The target is the bacterial molybdopterin synthase catalytic subunit.

Target sequence: MKAFEHAAEPVDLKKVGRHISADPLELPALVGRYHDPAAGAFVFFSGETRNHHANRAVQTLFYEAHESLAERLIRSIIDEAVKRHELKQAFAVHRIGEVPVGESAVVVITASAHREAAYAANQEIIHRIKTEVPIWKLERFADGTEAWSEGCRH

Starting nanobody, numbered sequentially along its chain: QVQLVESGGGVVQTGDSLMLSCTVSGHTSNILAVGWFRQTPRKQREFVAAIYVSPDYEIYGNSVKGRFTVSRDNAKNMVYLRMNSLKPEDTAVYFCAVLERGRRFSFSPSAYSYWGQGTQVTVSS

Modelled complex:
């Protein structure tokens, strides 16, 4: 708690894109990071684009974000999970812009002494990213219609 | 349960400043942000500003950006809306409301839970 609160001074997010990326997520590089000699468990989650939604063929997927808020919220979610689960390492990054079918839109990494904490924290982080972070998915279907994910971008 | 009480409304002249307060009480651990909305008799509630509890992040509606400032005092469980350069168009009932865990930020009132009863701000020409 104290360390995170003292480090809460606003950051110019135009200079920091650590948790929001306009570039493809480099999965091999990410899998190779955030290991810890004191961690007996390493959990890697990749949320990947499917070729359909609700029995409709998806032509294009596009992610938008309130980038500065999303960066700050993801950082806060990670810090809270680190404290709650006593994690050794944790990281998350969400891609924005166009994400092709089969590519990763989001990666979540957790490492802890034992597997239970790593799994629980990983699920907590991705759940909070999907429910609380202002990142929206635009689905463009083969019939030319579009749909934003549940929870409008307002 | 969370309870919200607005105060600080009143009648002022064009160009004046005014500060509204929102007292937040009850079970505050589930609060992500506190928002300010305003409403005139013939319109839907309009987003004014919001502030996150953690991280400390401020968001403003386009019509008030540069004139209004939202802030908070955690020790007092208070959220403030400082309104500068007030215009007749700012005349409205002002409400504070809570954005709870499990919700994304939104300009829409429908995303917000617990609401105060409102405080009237009237800006004379």
């Amino acid at each position: 708690m104290k360390a995170f609160e003292h480090a809460a001074e606003p950051v110019d997010l135009k200079k920091v894109g650590r948790h929001i990326s306009a570039d493809p997520l480099e999965l091999p590089a990410l899998v190779g990071r955030y290991h810890d000699p004191a961690a007996g468990a390493f959990v890697f989650f990749s949320g990947e684009t499917r070729n359909h939604h609700a029995n409709r063929a998806v032509q294009t997927l596009f992610y938008e974000a309130h980038e500065s808020l999303a960066e700050r919220l993801i950082r806060s979610i990670i810090d809270e999970a680190v404290k709650r689960h006593e994690l050794k390492q944790a990281f998350a990054v969400h891609r924005i812009g166009e994400v092709p079918v089969g590519e990763s839109a989001v990666v979540v990494i957790t490492a802890s002494a034992h597997r239970e904490a790593a799994y629980a924290a990983n699920q907590e982080i991705i759940h909070r990213i999907k429910t609380e972070v202002p990142i929206w998915k635009l689905e463009r279907f083969a019939d030319g219609t579009e749909a934003w994910s549940e929870g409008c971008r307002h | 349960q969370v309870q919200l009480v607005e105060s600080g409304g009143g009648v002022v002249q064009t160009g004046d400043s005014l500060m509204l307060s929102c007292t937040v009480s009850g079970h505050t651990s589930n609060i992500l942000a506190v928002g300010w909305f305003r409403q005139t008799p013939r319109k839907q509630r309009e987003f004014v500003a919001a502030i996150y509890v953690s991280p400390d992040y401020e968001i403003y509606g386009n019509s008030v950006k540069g004139r209004f400032t939202v802030s908070r005092d955690n020790a007092k469980n208070m959220v403030y809306l400082r309104m500068n350069s007030l215009k007749p168009e700012d005349t409205a009932v002002y409400f504070c409301a809570v954005l709870e865990r499990g919700r994304r930020f939104s300009f829409s009132p429908s995303a917000y839970s617990y609401w105060g009863q409102g405080t009237q701000v009237t800006v004379s020409s």

All structures and binding effects described here are predicted by computation, not measured.

Round 1 makes Y52L + R101I + R104N in the nanobody, and predicted affinity falls sharply. In the starting design, Y52 in CDR2 rests against target L69 and L73. In CDR3, R101 lies near the like-charged target R128, and R104 hydrogen bonds to the backbone of target K130, T131, V133 and E150. Asparagine may be too short to keep that network, but the variant has no reliable pose to check.

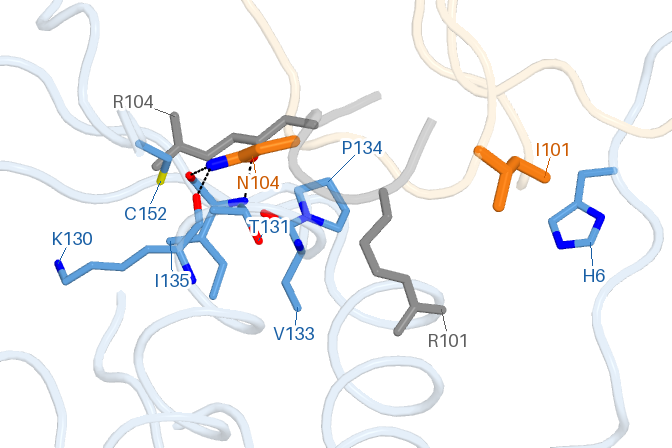
R104N and R101I with target residues including K130, T131 and V133; old side chains are gray, new ones orange and the target's residues blue. Throughout, dashed lines are the polar contacts of just the one model drawn; the discussion ignores those that don't recur across predictions.

Round 2 tries Y57H + S106T + S108Y, and the modelled interaction gets much weaker, with no dependable pose. Y57 in CDR2 lay against target H66, S68, L69 and R72 and hydrogen bonded to S68, whereas the two CDR3 serines made little or no contact. Trading that broad ring for a smaller, more polar one is a plausible cause.

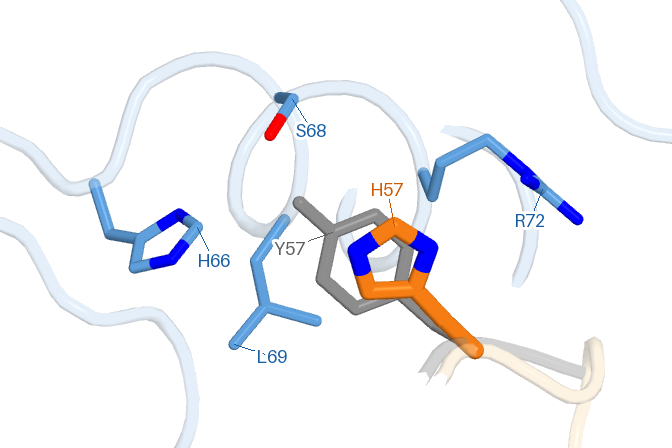
Y57H overlaid on the earlier pose, with target H66, S68, L69 and R72.

With S54A + R103N + R104F in round 3, predicted binding is greatly reduced and the nanobody cannot be placed with confidence. S54 in CDR2 hydrogen bonded to target S76, while R103 only grazed target T131 and E132. Phenylalanine cannot donate the side-chain hydrogen bonds that R104 offered the target backbone, which may account for the loss.

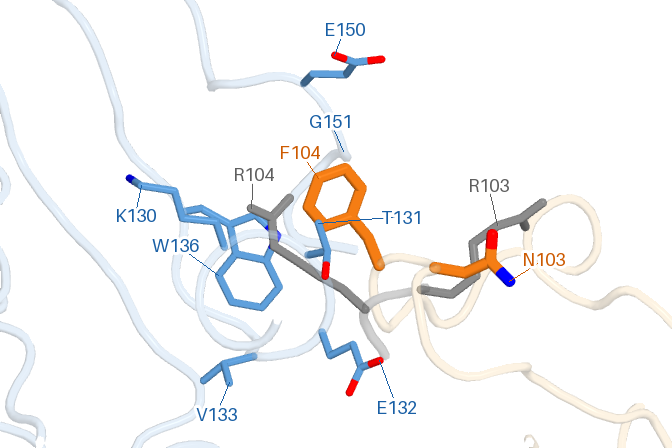
R104F and R103N overlaid on the earlier pose, with target residues including K130 to V133 and E150.

Round 4, R101K + S106L + F107I, is far inferior by the score and yields no trustworthy pose. Lysine keeps the positive charge that R101 held near target R128. S106 only brushed target H154, and F107 had no lasting contact, so the old contacts do not explain the result.

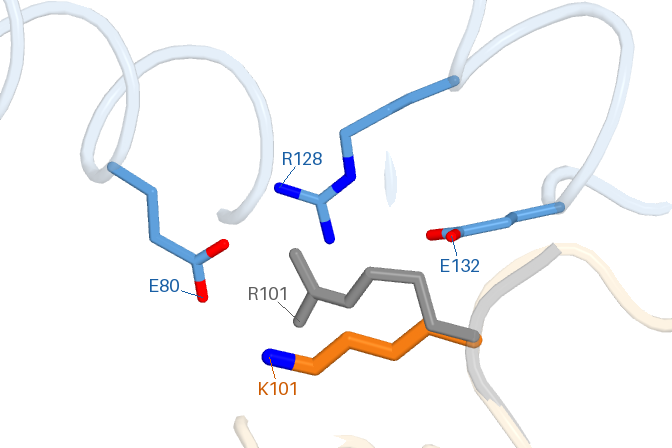
R101K overlaid on the earlier pose, with target E80, R128 and E132.

Round 5 introduces G102F + R103D + F107L, and predicted affinity decreases steeply, again without a credible pose. The backbone of G102 hydrogen bonded to target E132. A bulky ring could disturb that close approach, and aspartate at 103 might be repelled by the same glutamate, but the effects cannot be separated.

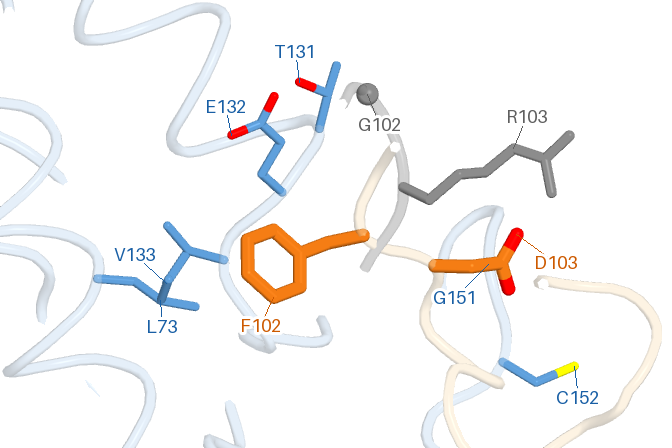
G102F and R103D overlaid on the earlier pose, with target residues including L73, T131 and E132.

In round 6, R103K + R104K makes the modelled interaction stronger, and this variant replaces the start as the current lead. K103 skims target T131 and E132, as arginine did. K104 keeps the main-chain hydrogen bond with target T131 and lies along T131, E132 and V133, but bonds to the backbone of I135 in place of K130, V133 and E150. Its slimmer charged tip may fit here better, though neither substitution is tested alone.

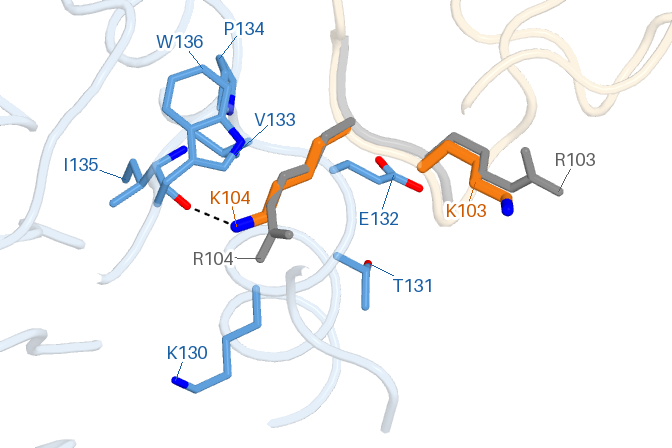
R104K and R103K with target K130 to W136.

Round 7 adds Y52F + R101Y to the current lead, and predicted affinity drops a long way, leaving no reliable pose. Y52 loses its hydroxyl but keeps a ring of the kind that met target L69 and L73. Replacing R101 removes both a likely repulsion from target R128 and the salt bridge it makes with E132 in the current lead. The contacts do not settle which change matters.

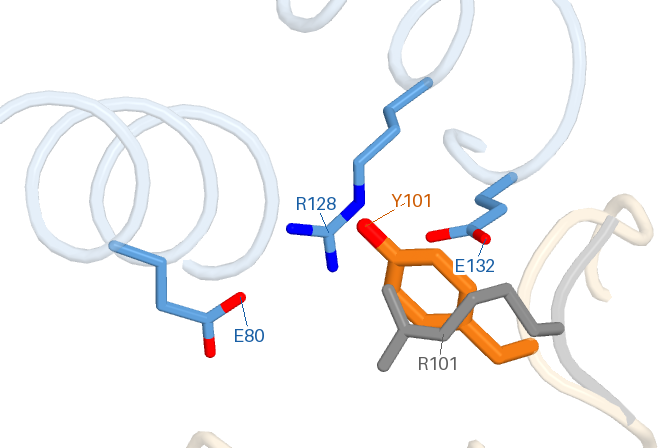
R101Y overlaid on the earlier pose, with target E80, R128 and E132.

Round 8 brings T28I + V53I + P55V, and predicted binding is improved, so all three are carried forward. Position 28 in CDR1 and position 53 in CDR2 have no stable target contact before or after. P55 sat against target R72 and L73, whereas V55 only brushes them and S76. The pose moves, and nanobody Y57 loses its packing against R72. These contacts do not explain the gain, although removing proline may let CDR2 settle differently.

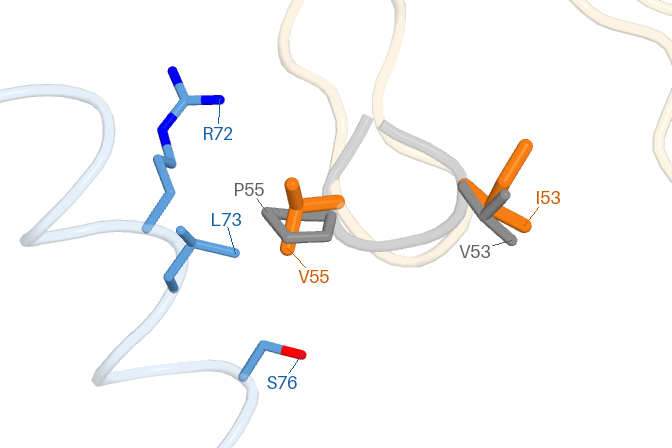
P55V and V53I with target R72, L73 and S76.

After S106E + F107Y in round 9, predicted binding is essentially unchanged, and the current lead stays. Neither glutamate nor serine at 106 holds a contact, and Y107 merely grazes target H66. This part of CDR3 appears to lie at the edge of the interface.

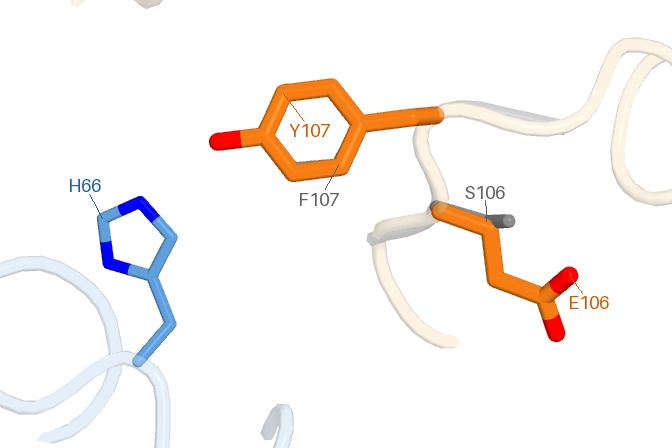
F107Y and S106E near target H66, with the old binder overlaid on the new pose.

Round 10 pairs K104F + F107Y, and the modelled interaction becomes far weaker, with no convincing pose. In the current lead, K104 lies along target T131 to V133 and hydrogen bonds to the backbone of I135 and E150. Since F107Y was tolerated in round 9, K104F is the likelier cause. As in round 3, a nonpolar ring seems ill suited to a site lined with backbone carbonyls.

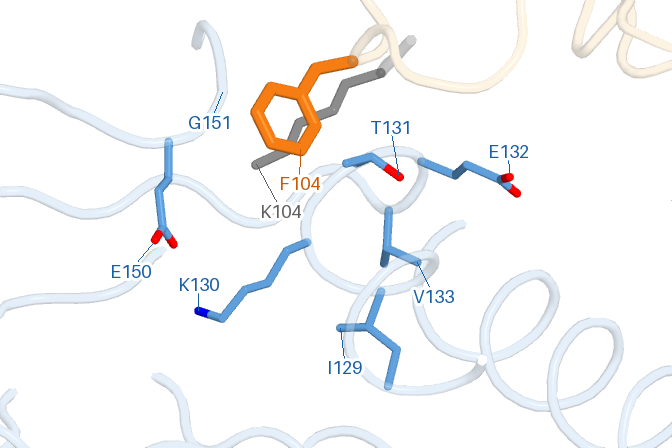
K104F with target residues including T131, E132, V133 and E150.

For V55N + D56S + F107L in round 11, predicted affinity falls heavily and the pose is uncertain. V55 lightly touched target R72, L73 and S76, the backbone of D56 hydrogen bonded to R72, and F107 had no persistent contact. Serine could in principle keep a backbone bond, so a change in CDR2 shape, or the lost negative charge near R72, is only a possible explanation.

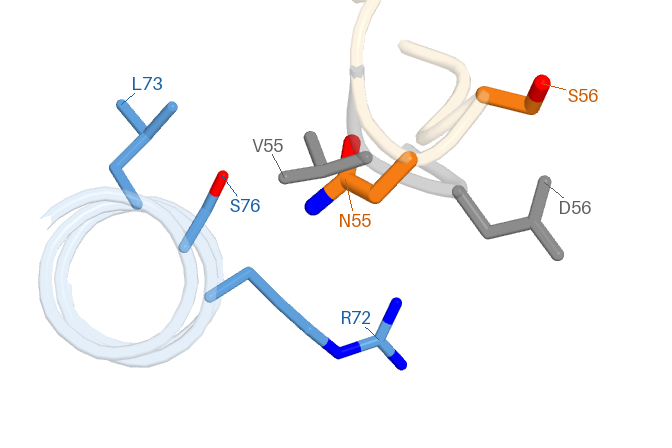
V55N and D56S overlaid on the earlier pose, with target R72, L73 and S76.

Round 12, L32S + Y52W + F107G, is inferior to the current lead by the score. Serine at 32 in CDR1 gives up the packing of leucine against target E132. W52 keeps target L69 but loses L73, and G107, like F107, makes no regular contact. The nanobody shifts, bringing its I59 against target H66. Tryptophan may be too large to sit across both leucines.

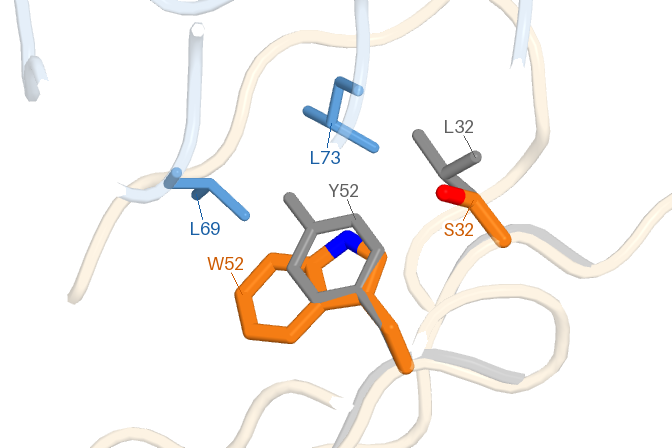
Y52W and L32S near target L69 and L73, with the old binder overlaid on the new pose.

Round 13 tests R101L + K104R, and predicted binding is severely reduced, with no dependable pose. Leucine cannot keep the salt bridge from R101 to target E132, though it also removes the like charge near R128. Restoring arginine at 104 partly reverses round 6 and may disturb the bonds to the target I135 and E150 backbone. The starting design docked with R104, however, so arginine is not excluded there.

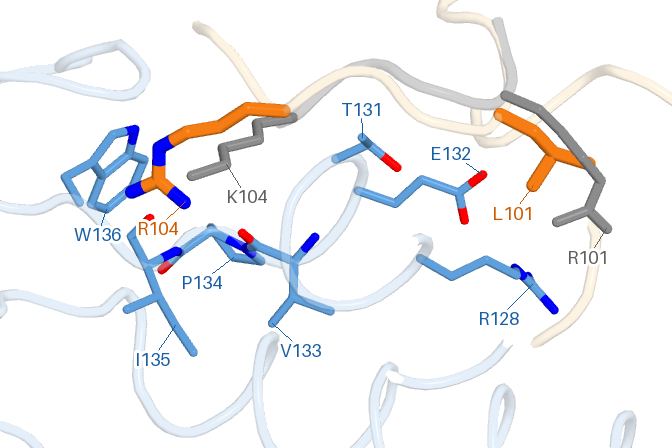
K104R and R101L overlaid on the earlier pose, with target R128 and T131 to W136.

With L32Q + S54A + R101Y in round 14, predicted affinity rises, and the variant becomes the current lead. Q32 only skims target L73 and E132, where leucine packed against E132. S54 grazed target S76 and E80, whereas A54 forms a main-chain hydrogen bond with A7. Y101 lies against target E132 in place of the salt bridge and puts no charge near R128, while nanobody K104 stops packing against T131. The salt bridge is therefore dispensable in this design. S54A and R101Y each appeared in a much weaker variant earlier, so their effects probably depend on the accompanying substitutions.

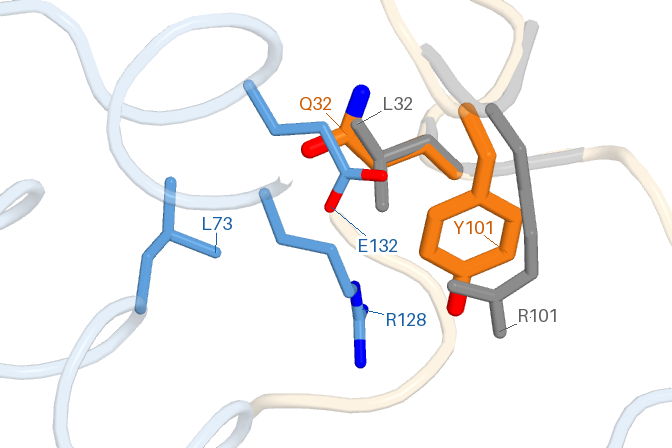
R101Y and L32Q near target L73, R128 and E132, with the old binder overlaid on the new pose.

Round 15 makes Y52F + Y57I + I59L, all in CDR2, and predicted affinity decreases. F52 covers target L69 and L73 as tyrosine did, and L59 only brushes H66 and L69. I57 meets target L69 and R72 but loses the packing of Y57 on H66 and S68 and its hydrogen bond to S68, which is the likeliest cost. The backbone bond to target R72 passes from nanobody D56 to V55.

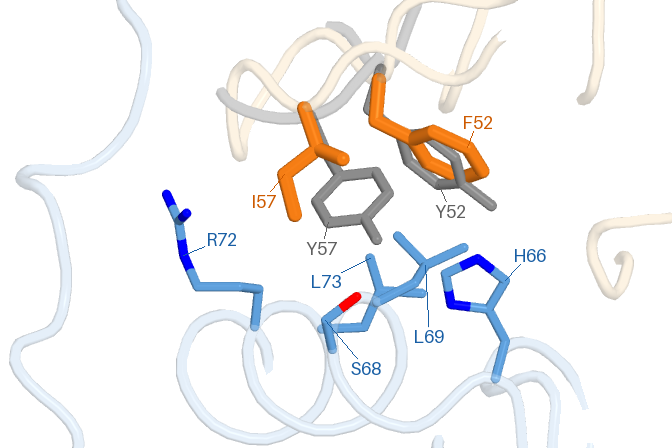
Y57I and Y52F with target H66, S68, L69, R72 and L73.

The best design is the round 14 variant, far superior to the start by the score and with a confidently modelled interface. It carries T28I + L32Q + V53I + S54A + P55V + R101Y + R103K + R104K.

Final sequence: QVQLVESGGGVVQTGDSLMLSCTVSGHISNIQAVGWFRQTPRKQREFVAAIYIAVDYEIYGNSVKGRFTVSRDNAKNMVYLRMNSLKPEDTAVYFCAVLEYGKKFSFSPSAYSYWGQGTQVTVSS

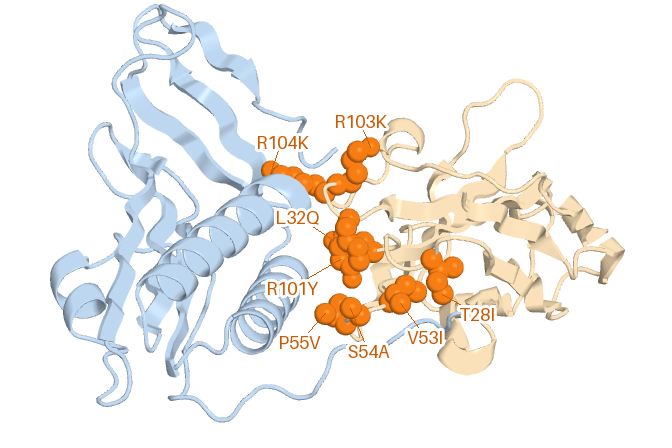
The final complex, with the target pale blue, the binder pale orange and side chains that differ from the start as orange spheres.

The predictions favor a binder that engages three parts of this target. Around the helix bearing target S68, L69, R72 and L73, they favor tyrosine at binder 52 across the two leucines, tyrosine at 57 to pack and hydrogen bond to S68, and F105 against L69. Along target T131 to I135, they favor glycine at binder 102, main-chain bonds from 102 to 104, and lysine at 104, which in the final model reaches the I135 backbone and forms a salt bridge with E150. Binder Y101 suits target E132 in this setting. At the target's N-terminus, F4 is surrounded by binder V24, I28, I53, N74 and N77, with the asparagines and A54 bonding to the target backbone, though no round isolates the value of this patch.

The changes to avoid, judging from combined substitutions, are a short or aromatic residue at binder 104, bulk at 102, tryptophan or leucine at 52, and loss of the tyrosine at 57. Added bulk or charge at 106 and 107 brings no predicted gain.